# Minibinder replacements against a DUF4286 domain-containing protein

The binder covers a helical surface on a DUF4286 domain-containing protein from Odoribacteraceae. Glycines and hydrophobic side chains form the middle of this patch, with glutamates at one end and basic residues at the other.

Target sequence: MRFIYNTTFSIDENIAEEFIQVIRGGYIAYLKGKNLCNDILFTRVMIREGEGLSLSLQLIFPSAEEYSIFIENYKDRLLHMLVDVFGENLLYFSTTLEEIE

Starting binder sequence: SSELREEALREFEELRKGLKKLVEDEEDPAMHEIFKGNKEQFIAAFSASKAAGDVDGMRRTVGKARAYLAWALPVQKSDKADYDRARNN

In silico complex, binder last:
């Protein structure tokens, strides 16, 4: 049974290149290095043009154990560090999903 | 402009030193390779833009590298603190 932690970021387009660099080269690479996720999807949410940029980061965990390790030890710390870099230009919300087999 | 080009050169030199230190200070082999790979990508991108006379490309690379380093340094320090805490417990 897999678990998904989805975070949707709403960001200003003028920081998009910097934000994507940090997510792809930093956040995702770091999580892969910790070997907690068995897949990661980083996607753009299709919304109307001119309304900013909405990005989805889906972390896919192979079990409740890996998911709990992430939630307890990494989630708040890693998110806090993103907020420290991008400040109030970074709006987000997260959803936890459990796979139905 | 010449002013923006010289600013980008100075800024990237400073960032390159920071990226070097990030890589040298990293004790986890997996994270070391990740940081090293990103450093090499930033250097290659900046050098390509500089060679092409692409000042906007140079400035974009400075922005990306600055954001990356601003994220990576606190992460590295946090991981080191966790490692030291675990060893002492």
């Amino acid at each position: 049974m897999r678990f998904i932690y989805n975070t949707t970021f709403s960001i200003d387009e003028n920081i998009a290149e910097e934000f994507i660099q940090v997510i792809r080269g930093g956040y995702i690479a770091y999580l892969k290095g910790k070997n907690l996720c068995n897949d990661i999807l980083f996607t753009r949410v299709m919304i109307r043009e001119g309304e900013g940029l909405s990005l989805s980061l889906q972390l896919i965990f192979p079990s409740a154990e890996e998911y709990s390790i992430f939630i307890e030890n990494y989630k708040d710390r890693l998110l806090h560090m993103l907020v420290d870099v991008f400040g109030e230009n970074l709006l987000y919300f997260s959803t936890t999903l459990e796979e139905i087999e | 402009s010449s002013e923006l080009r010289e600013e980008a050169l100075r800024e990237f030199e400073e960032l390159r030193k920071g990226l070097k230190k990030l890589v040298e200070d990293e004790e986890d082999p997996a994270m070391h390779e990740i940081f090293k790979g990103n450093k090499e990508q930033f250097i290659a991108a900046f050098s390509a833009s500089k060679a092409a006379g692409d000042v906007d490309g140079m400035r974009r690379t400075v922005g990306k590298a600055r954001a990356y380093l601003a994220w990576a340094l606190p992460v590295q320090k946090s991981d080191k603190a966790d490692y030291d805490r675990a060893r002492n417990n």

The 89-residue minibinder meets the target mainly through helix 3, with support from helix 2. Each design is made from the baseline, meaning the best design so far, and compared with it. However plausible they look, all structures and binding effects here are computed predictions, not measurements.

## 1. N38->D + R60->M

The binder receives N38->D + R60->M, and the predicted outcome for binding is a large decline. In the baseline, N38 on helix 2 hydrogen-bonds to the backbone of target G25, and R60 on helix 3 forms a salt bridge with target E17. The variant cannot be placed reliably. Aspartate lacks the amide donor and methionine lacks the charge, so either replacement could be responsible. Neither is kept.

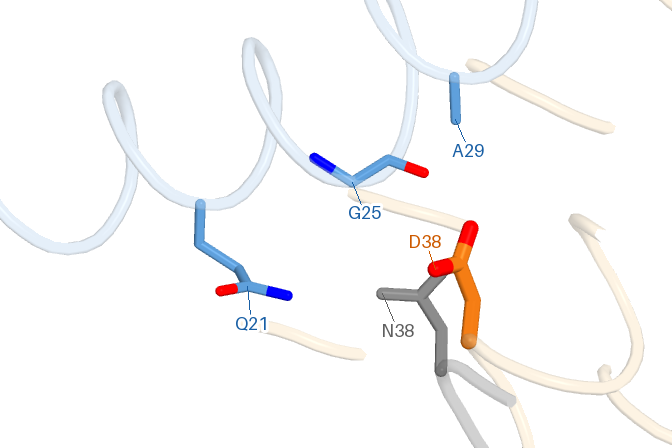
N38->D near target Q21, G25 and A29, with the old side chain gray, the new one orange and target residues blue. Here and below, any dashes link polar atoms that lie close in one sampled model; a bond that most other predictions lack is treated as absent in the text.

## 2. V75->I

Our model estimates that V75->I diminishes binding. Binder V75, on helix 3, rests against target Y30 and M81. Isoleucine keeps both and reaches target L78 with its extra carbon, so the contacts do not explain the decline. Valine stays.

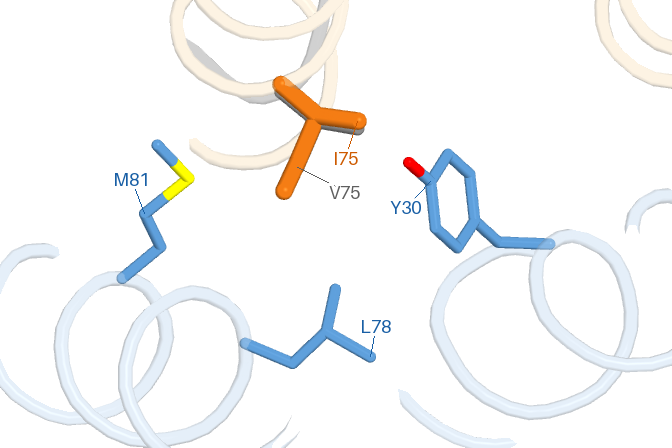
V75->I beside target Y30, L78 and M81.

## 3. F42->S + Y68->S

For predicted binding, F42->S + Y68->S is highly detrimental. Binder F42 on helix 2 lies against target Q21, while Y68 on helix 3 covers target G25 and G26 and hydrogen-bonds to the G25 backbone. With serines, no dependable complex emerges. Glycines leave flat surface that a ring covers well, so lost packing is a likely cause, though the two effects cannot be separated. Both rings stay.

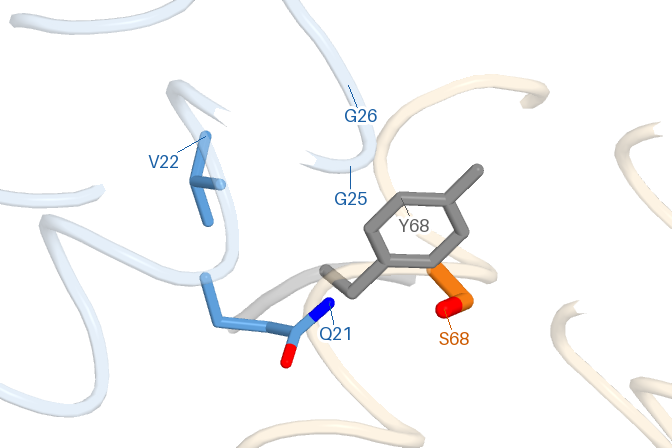
Y68->S laid onto the baseline pose, near target Q21, V22, G25 and G26.

## 4. A67->Y

The replacement A67->Y is made, and modelled binding declines. Alanine on helix 3 fits against target E18 and F86, and tyrosine adds target I15 and V85. Elsewhere, binder N38 and Y68 stop packing against target G25, and Y68 loses its hydrogen bond there. The ring may gain its contacts by shifting how the binder sits. It is not kept.

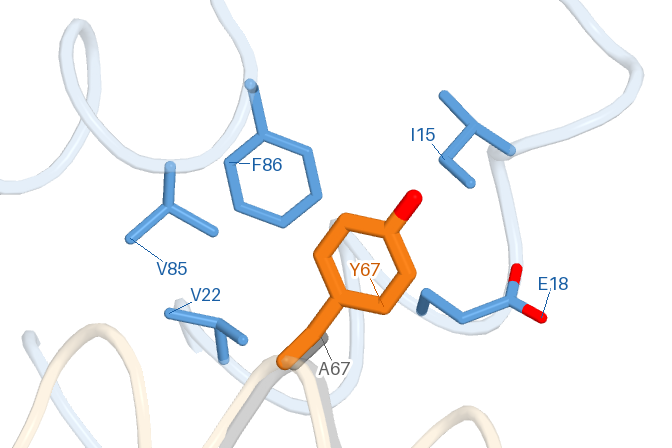
A67->Y among target I15, E18, V22, V85 and F86.

## 5. K64->A

Our model estimates that K64->A sharply diminishes binding. Binder K64, on helix 3, lies along target E17 and Q21, and the alanine variant has no well-defined placement. Lysine probably suits this spot because it offers a long packing surface and a positive charge beside acidic residues. It stays.

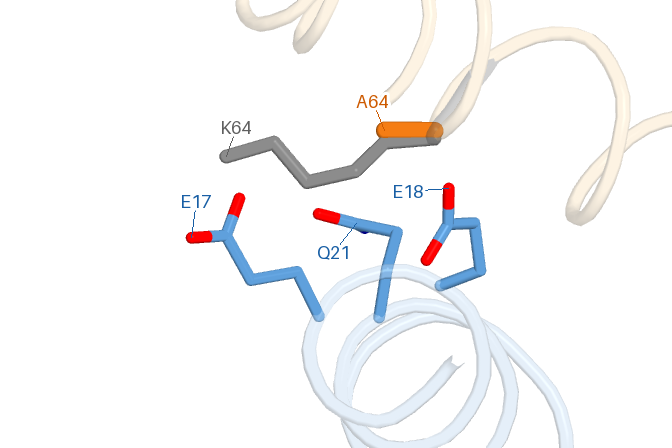
K64->A laid onto the baseline pose, beside target E17, E18 and Q21.

## 6. A67->N

For computed binding, A67->N is strongly detrimental. Alanine's fit against target E18 and F86 gives way to an uncertain binding mode. Asparagine is smaller than tyrosine yet fares worse, so size alone is no explanation. A polar amide may be costly to bury here. The baseline stands.

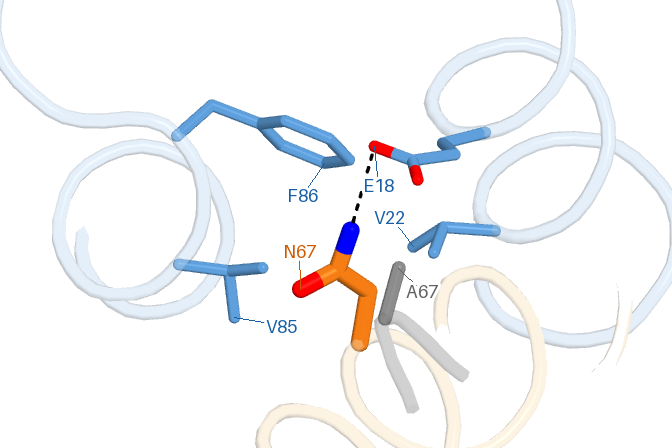
A67->N near target E18, V22, V85 and F86.

## 7. F42->Y + S78->D

The binder takes F42->Y + S78->D, and the predicted result is a steep decline in binding. Y42 keeps the contact with target Q21 and adds a hydrogen bond. On helix 3, S78 hydrogen-bonds to target R77, whereas D78 merely rests against it despite their opposite charges.

Binder M31 gains target G33 and binder W71 and V75 gain target L78, while binder Y68 loses its bond to target G25. These mixed changes do not account for so large a drop. Both replacements are discarded.

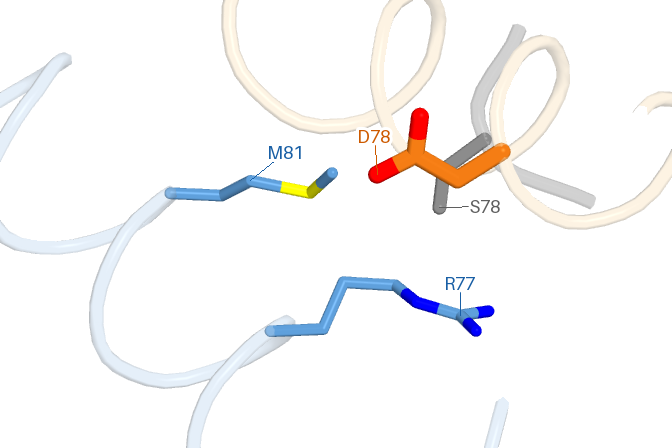
S78->D beside target R77 and M81.

## 8. W71->F

Our model estimates that W71->F boosts binding. Binder W71, on helix 3, occupies the hydrophobic centre formed by target V22, G26, Y27, Y30, M81 and L82. Phenylalanine keeps all but Y30. Target G25 also loses its packing with binder N38 and its hydrogen bond with binder Y68. Since contacts are only lost, one inference is that the smaller, wholly nonpolar ring fits more comfortably. F71 enters the baseline.

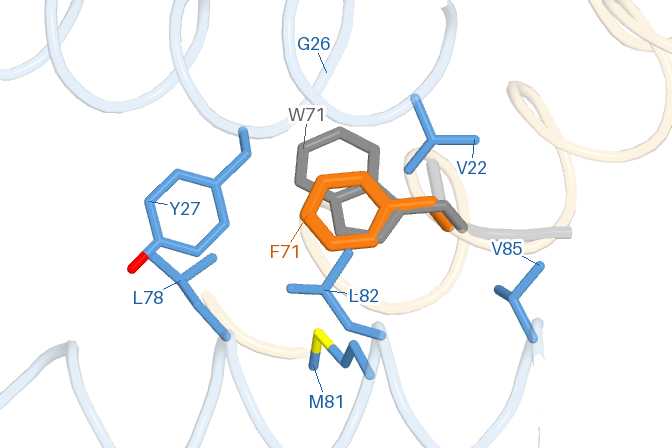
W71->F among target V22, G26, Y27, L78, M81, L82 and V85.

## 9. V75->I

For predicted binding, V75->I is about neutral on the F71 baseline. Isoleucine again adds target L78 to Y30 and M81, while binder Y68 loses touch with target G26. The same replacement is unfavorable in design 2, so the smaller ring one helical turn away may leave it more room. V75 is retained.

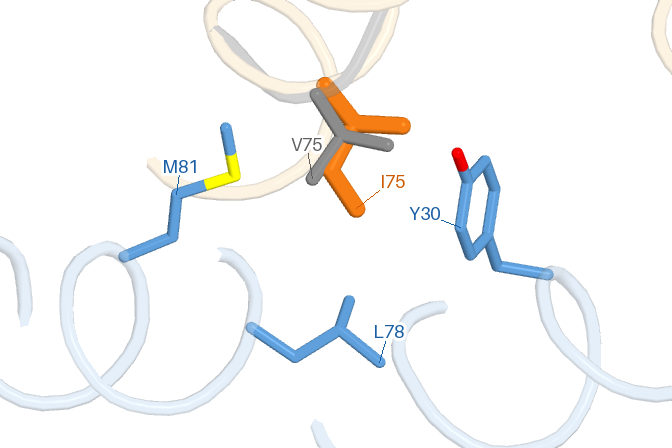
V75->I with target Y30, L78 and M81.

## 10. E33->K

The replacement E33->K is made, with essentially no change in computed binding. Neither side chain at this helix 2 position keeps a contact with the target, which probably explains why reversing the charge matters so little. E33 stays.

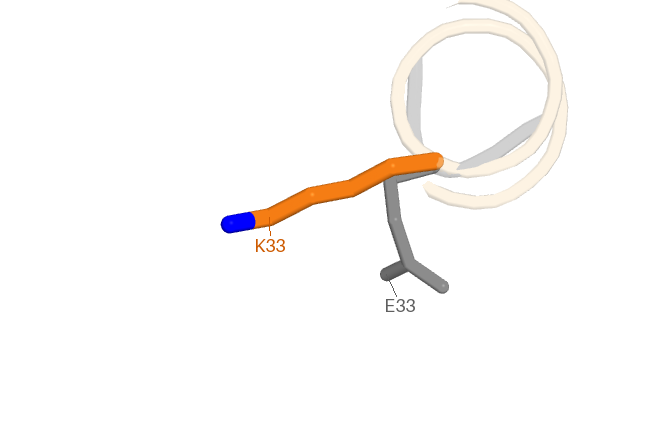
E33->K, with no target residue close enough to draw.

## 11. V75->I + D82->E

Our model estimates that V75->I + D82->E leaves binding about the same. I75 once more adds target L78. Binder D82, on helix 3, forms a salt bridge with target R77, but the longer glutamate only grazes it. That bridge may be dispensable, unless isoleucine offsets its loss. Neither replacement is carried forward.

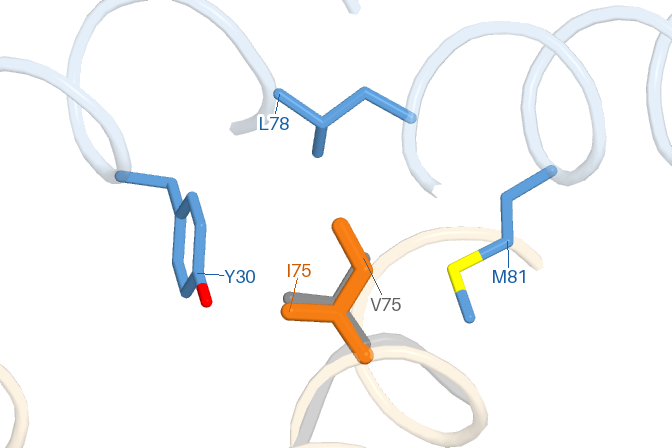
V75->I next to target Y30, L78 and M81.

## 12. F71->R

For modelled binding, F71->R is severely detrimental. Phenylalanine nestles among target V22, G26, Y27, M81 and L82, whereas the arginine variant finds no convincing position. The likely reason is the cost of burying a charge in a nonpolar site. F71 stays.

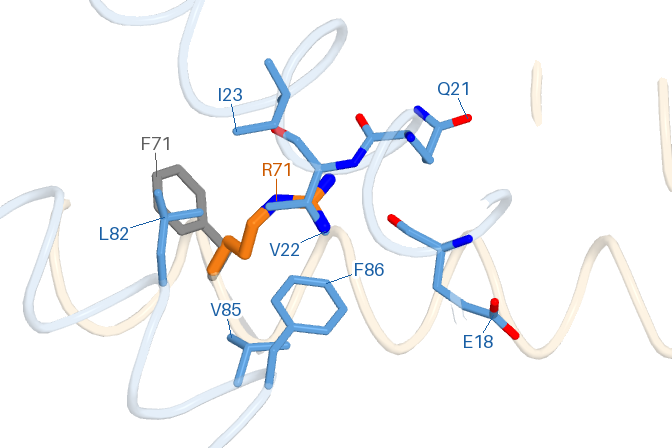
F71->R laid onto the baseline pose, near target E18, Q21, V22, I23, L82, V85 and F86.

## 13. F42->Y + D82->L

The binder receives F42->Y + D82->L, and the expected outcome is a large decline in binding. Y42 again adds a hydrogen bond to target Q21, L82 gives up the salt bridge and hardly meets target R77, and binder V75 gains target L78. Sharing F42->Y with design 7 casts suspicion on the hydroxyl, but neither design isolates it. The pair is dropped.

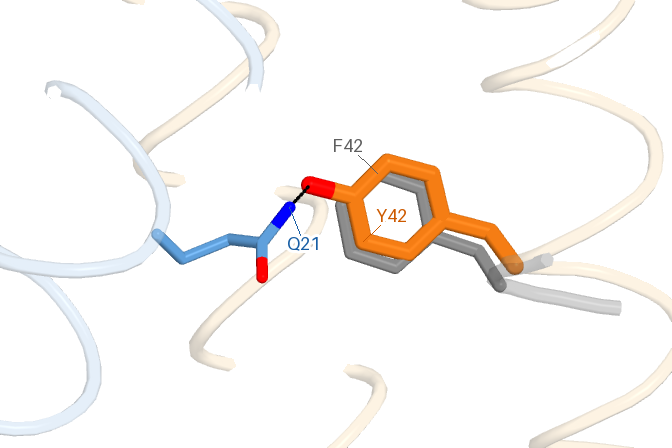
F42->Y beside target Q21.

## 14. K64->H + D79->W

Our model estimates that K64->H + D79->W greatly diminishes binding. Binder D79, on helix 3, touches and hydrogen-bonds to target Y30 and forms salt bridges with target K34 and R77. Tryptophan cannot supply that charge, and histidine is a shorter, mostly neutral substitute for lysine against target E17 and Q21. The variant's placement is unreliable, and either loss could be the cause. The baseline stands.

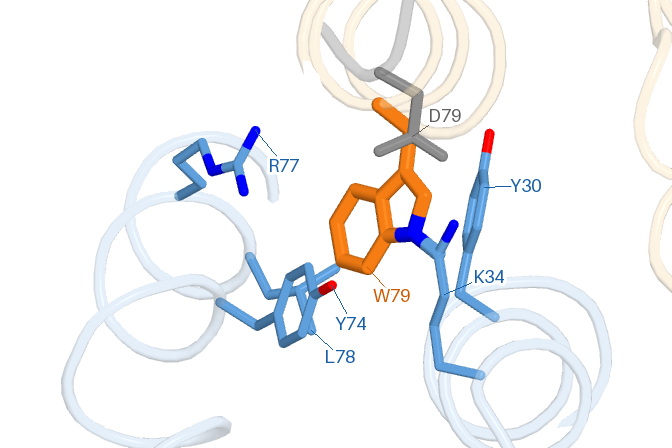
D79->W among target Y30, K34, Y74, R77 and L78.

## 15. I34->V + A67->L

For predicted binding, I34->V + A67->L is very detrimental. In the baseline, I34 on helix 2 touches target A29 and A67 touches target E18. The variant yields no trustworthy complex. Valine may fall short of its partner, leucine may crowd its site, or both. Neither is kept.

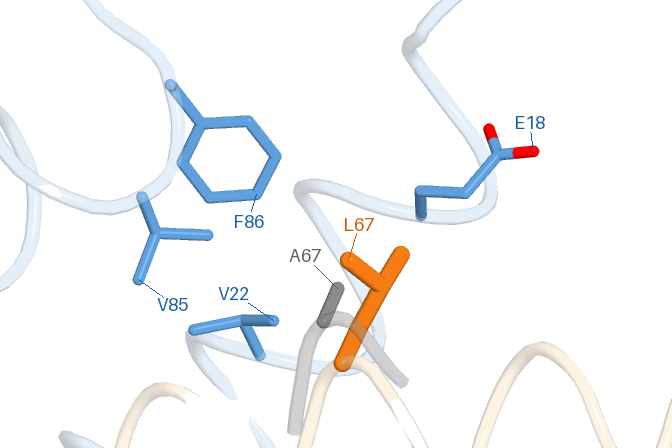
A67->L near target E18, V22, V85 and F86.

## 16. A67->V + S78->T

The replacements A67->V + S78->T are made, and computed binding falls steeply. Binder A67 lies against target E18, and S78 touches and hydrogen-bonds to target R77. The new contacts are unknown because the binding mode is uncertain. Both new side chains branch near the backbone, which could strain helix 3 or crowd the interface. Both are discarded.

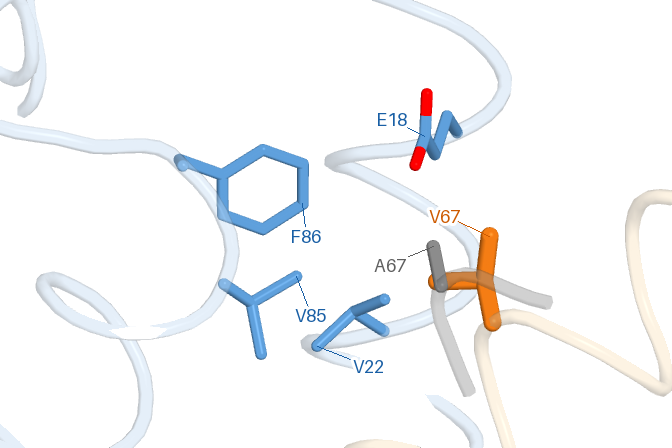
A67->V near target E18, V22, V85 and F86.

## 17. L4->E + P74->L

Our model estimates that L4->E + P74->L boosts binding. Position 4, on helix 1, has no lasting target contact before or after. On helix 3, leucine rests against target M81 as proline does. Binder A67 regains target F86, F71 reaches target V85, and Y68 recovers its hydrogen bond to target G25. In exchange, binder V75 leaves target M81, and target R77 loses its packing with binder S78 and its salt bridge with binder D79.

Removing a proline plausibly lets helix 3 settle more evenly on the target, but a contribution from E4 cannot be excluded. Both replacements enter the baseline.

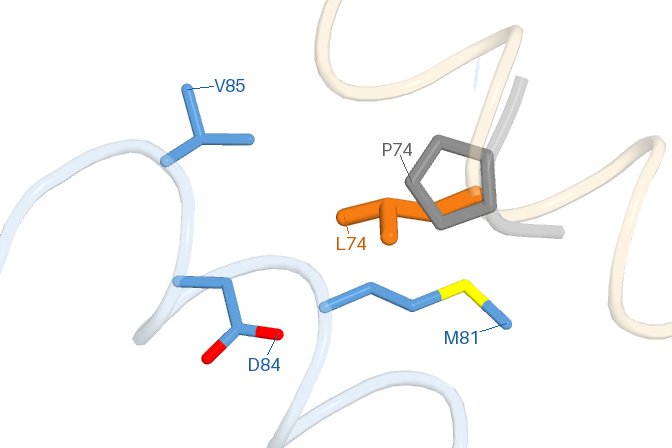
P74->L beside target M81, D84 and V85.

## 18. S47->A

For modelled binding, S47->A is roughly neutral. Neither residue at this helix 2 position engages the target consistently, so the hydroxyl probably contributes little to the interface. S47 stays.

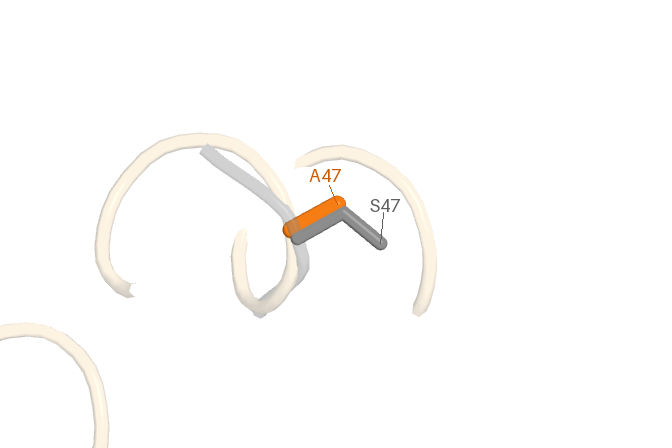
S47->A, with no target residue near enough to show.

## 19. V23->I

The binder takes V23->I, and predicted binding is about unchanged. This helix 1 position has no persistent target contact with either side chain. Binder N38 regains its packing against target G25, without evident benefit. V23 is retained.

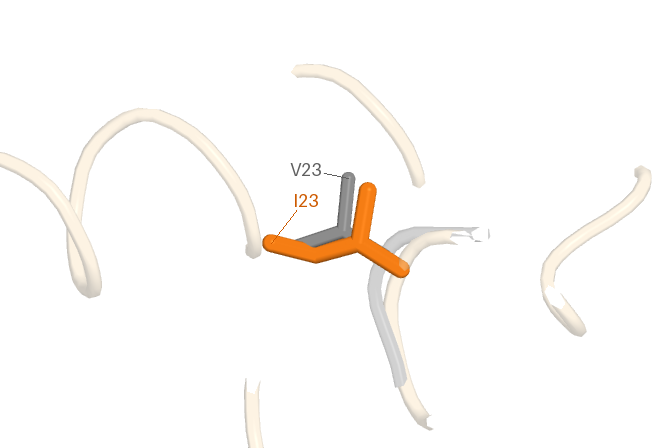
V23->I, with no target residue within drawing range.

## The final design and what the target wants

The best design carries L4->E + W71->F + P74->L. It is predicted to bind far better than the start, with a confidently modelled interface.

Final binder sequence: SSEEREEALREFEELRKGLKKLVEDEEDPAMHEIFKGNKEQFIAAFSASKAAGDVDGMRRTVGKARAYLAFALLVQKSDKADYDRARNN

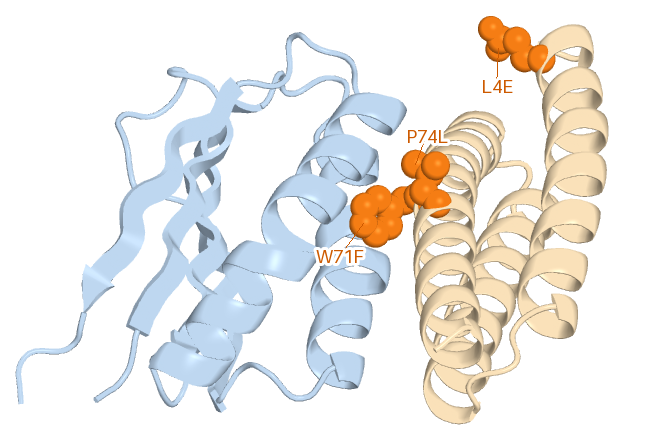
The final complex, with the target pale blue, the binder pale orange and side chains that differ from the start as orange spheres.

The predictions favor a hydrophobic centre on binder helix 3. At position 71, facing target V22, G26, Y27, M81, L82 and V85, phenylalanine beats tryptophan and arginine fares very badly. Around it, binder A70, L74 and V75 meet target V85, M81 and Y30 respectively, and binder Y68 covers target G25. The preference for leucine over proline at 74 is seen only together with L4->E. Position 67 does best as alanine: tyrosine and asparagine each lower predicted binding, as do pairs containing leucine or valine.

At the ends of the patch, the favored design matches the target's charges. Binder R60 and K64 face target E17, and shortening K64 to alanine is very costly by itself. At the basic end, binder D79 pairs with target Y30 and K34, while binder S78 and D82 engage target R77, though binder R85 brings a like charge close to it. Helix 2 supports the flank, with M31 on target Y30, I34 on target A29, and N38 and F42 at target Q21.

The predictions argue against a buried positive charge at binder position 71, enlarging 67, truncating 64, and removing the rings at 42 and 68 together. Tyrosine at 42 is suspect but untested alone. Single replacements away from the interface change little, and extra contacts or hydrogen bonds do not by themselves mean better predicted binding.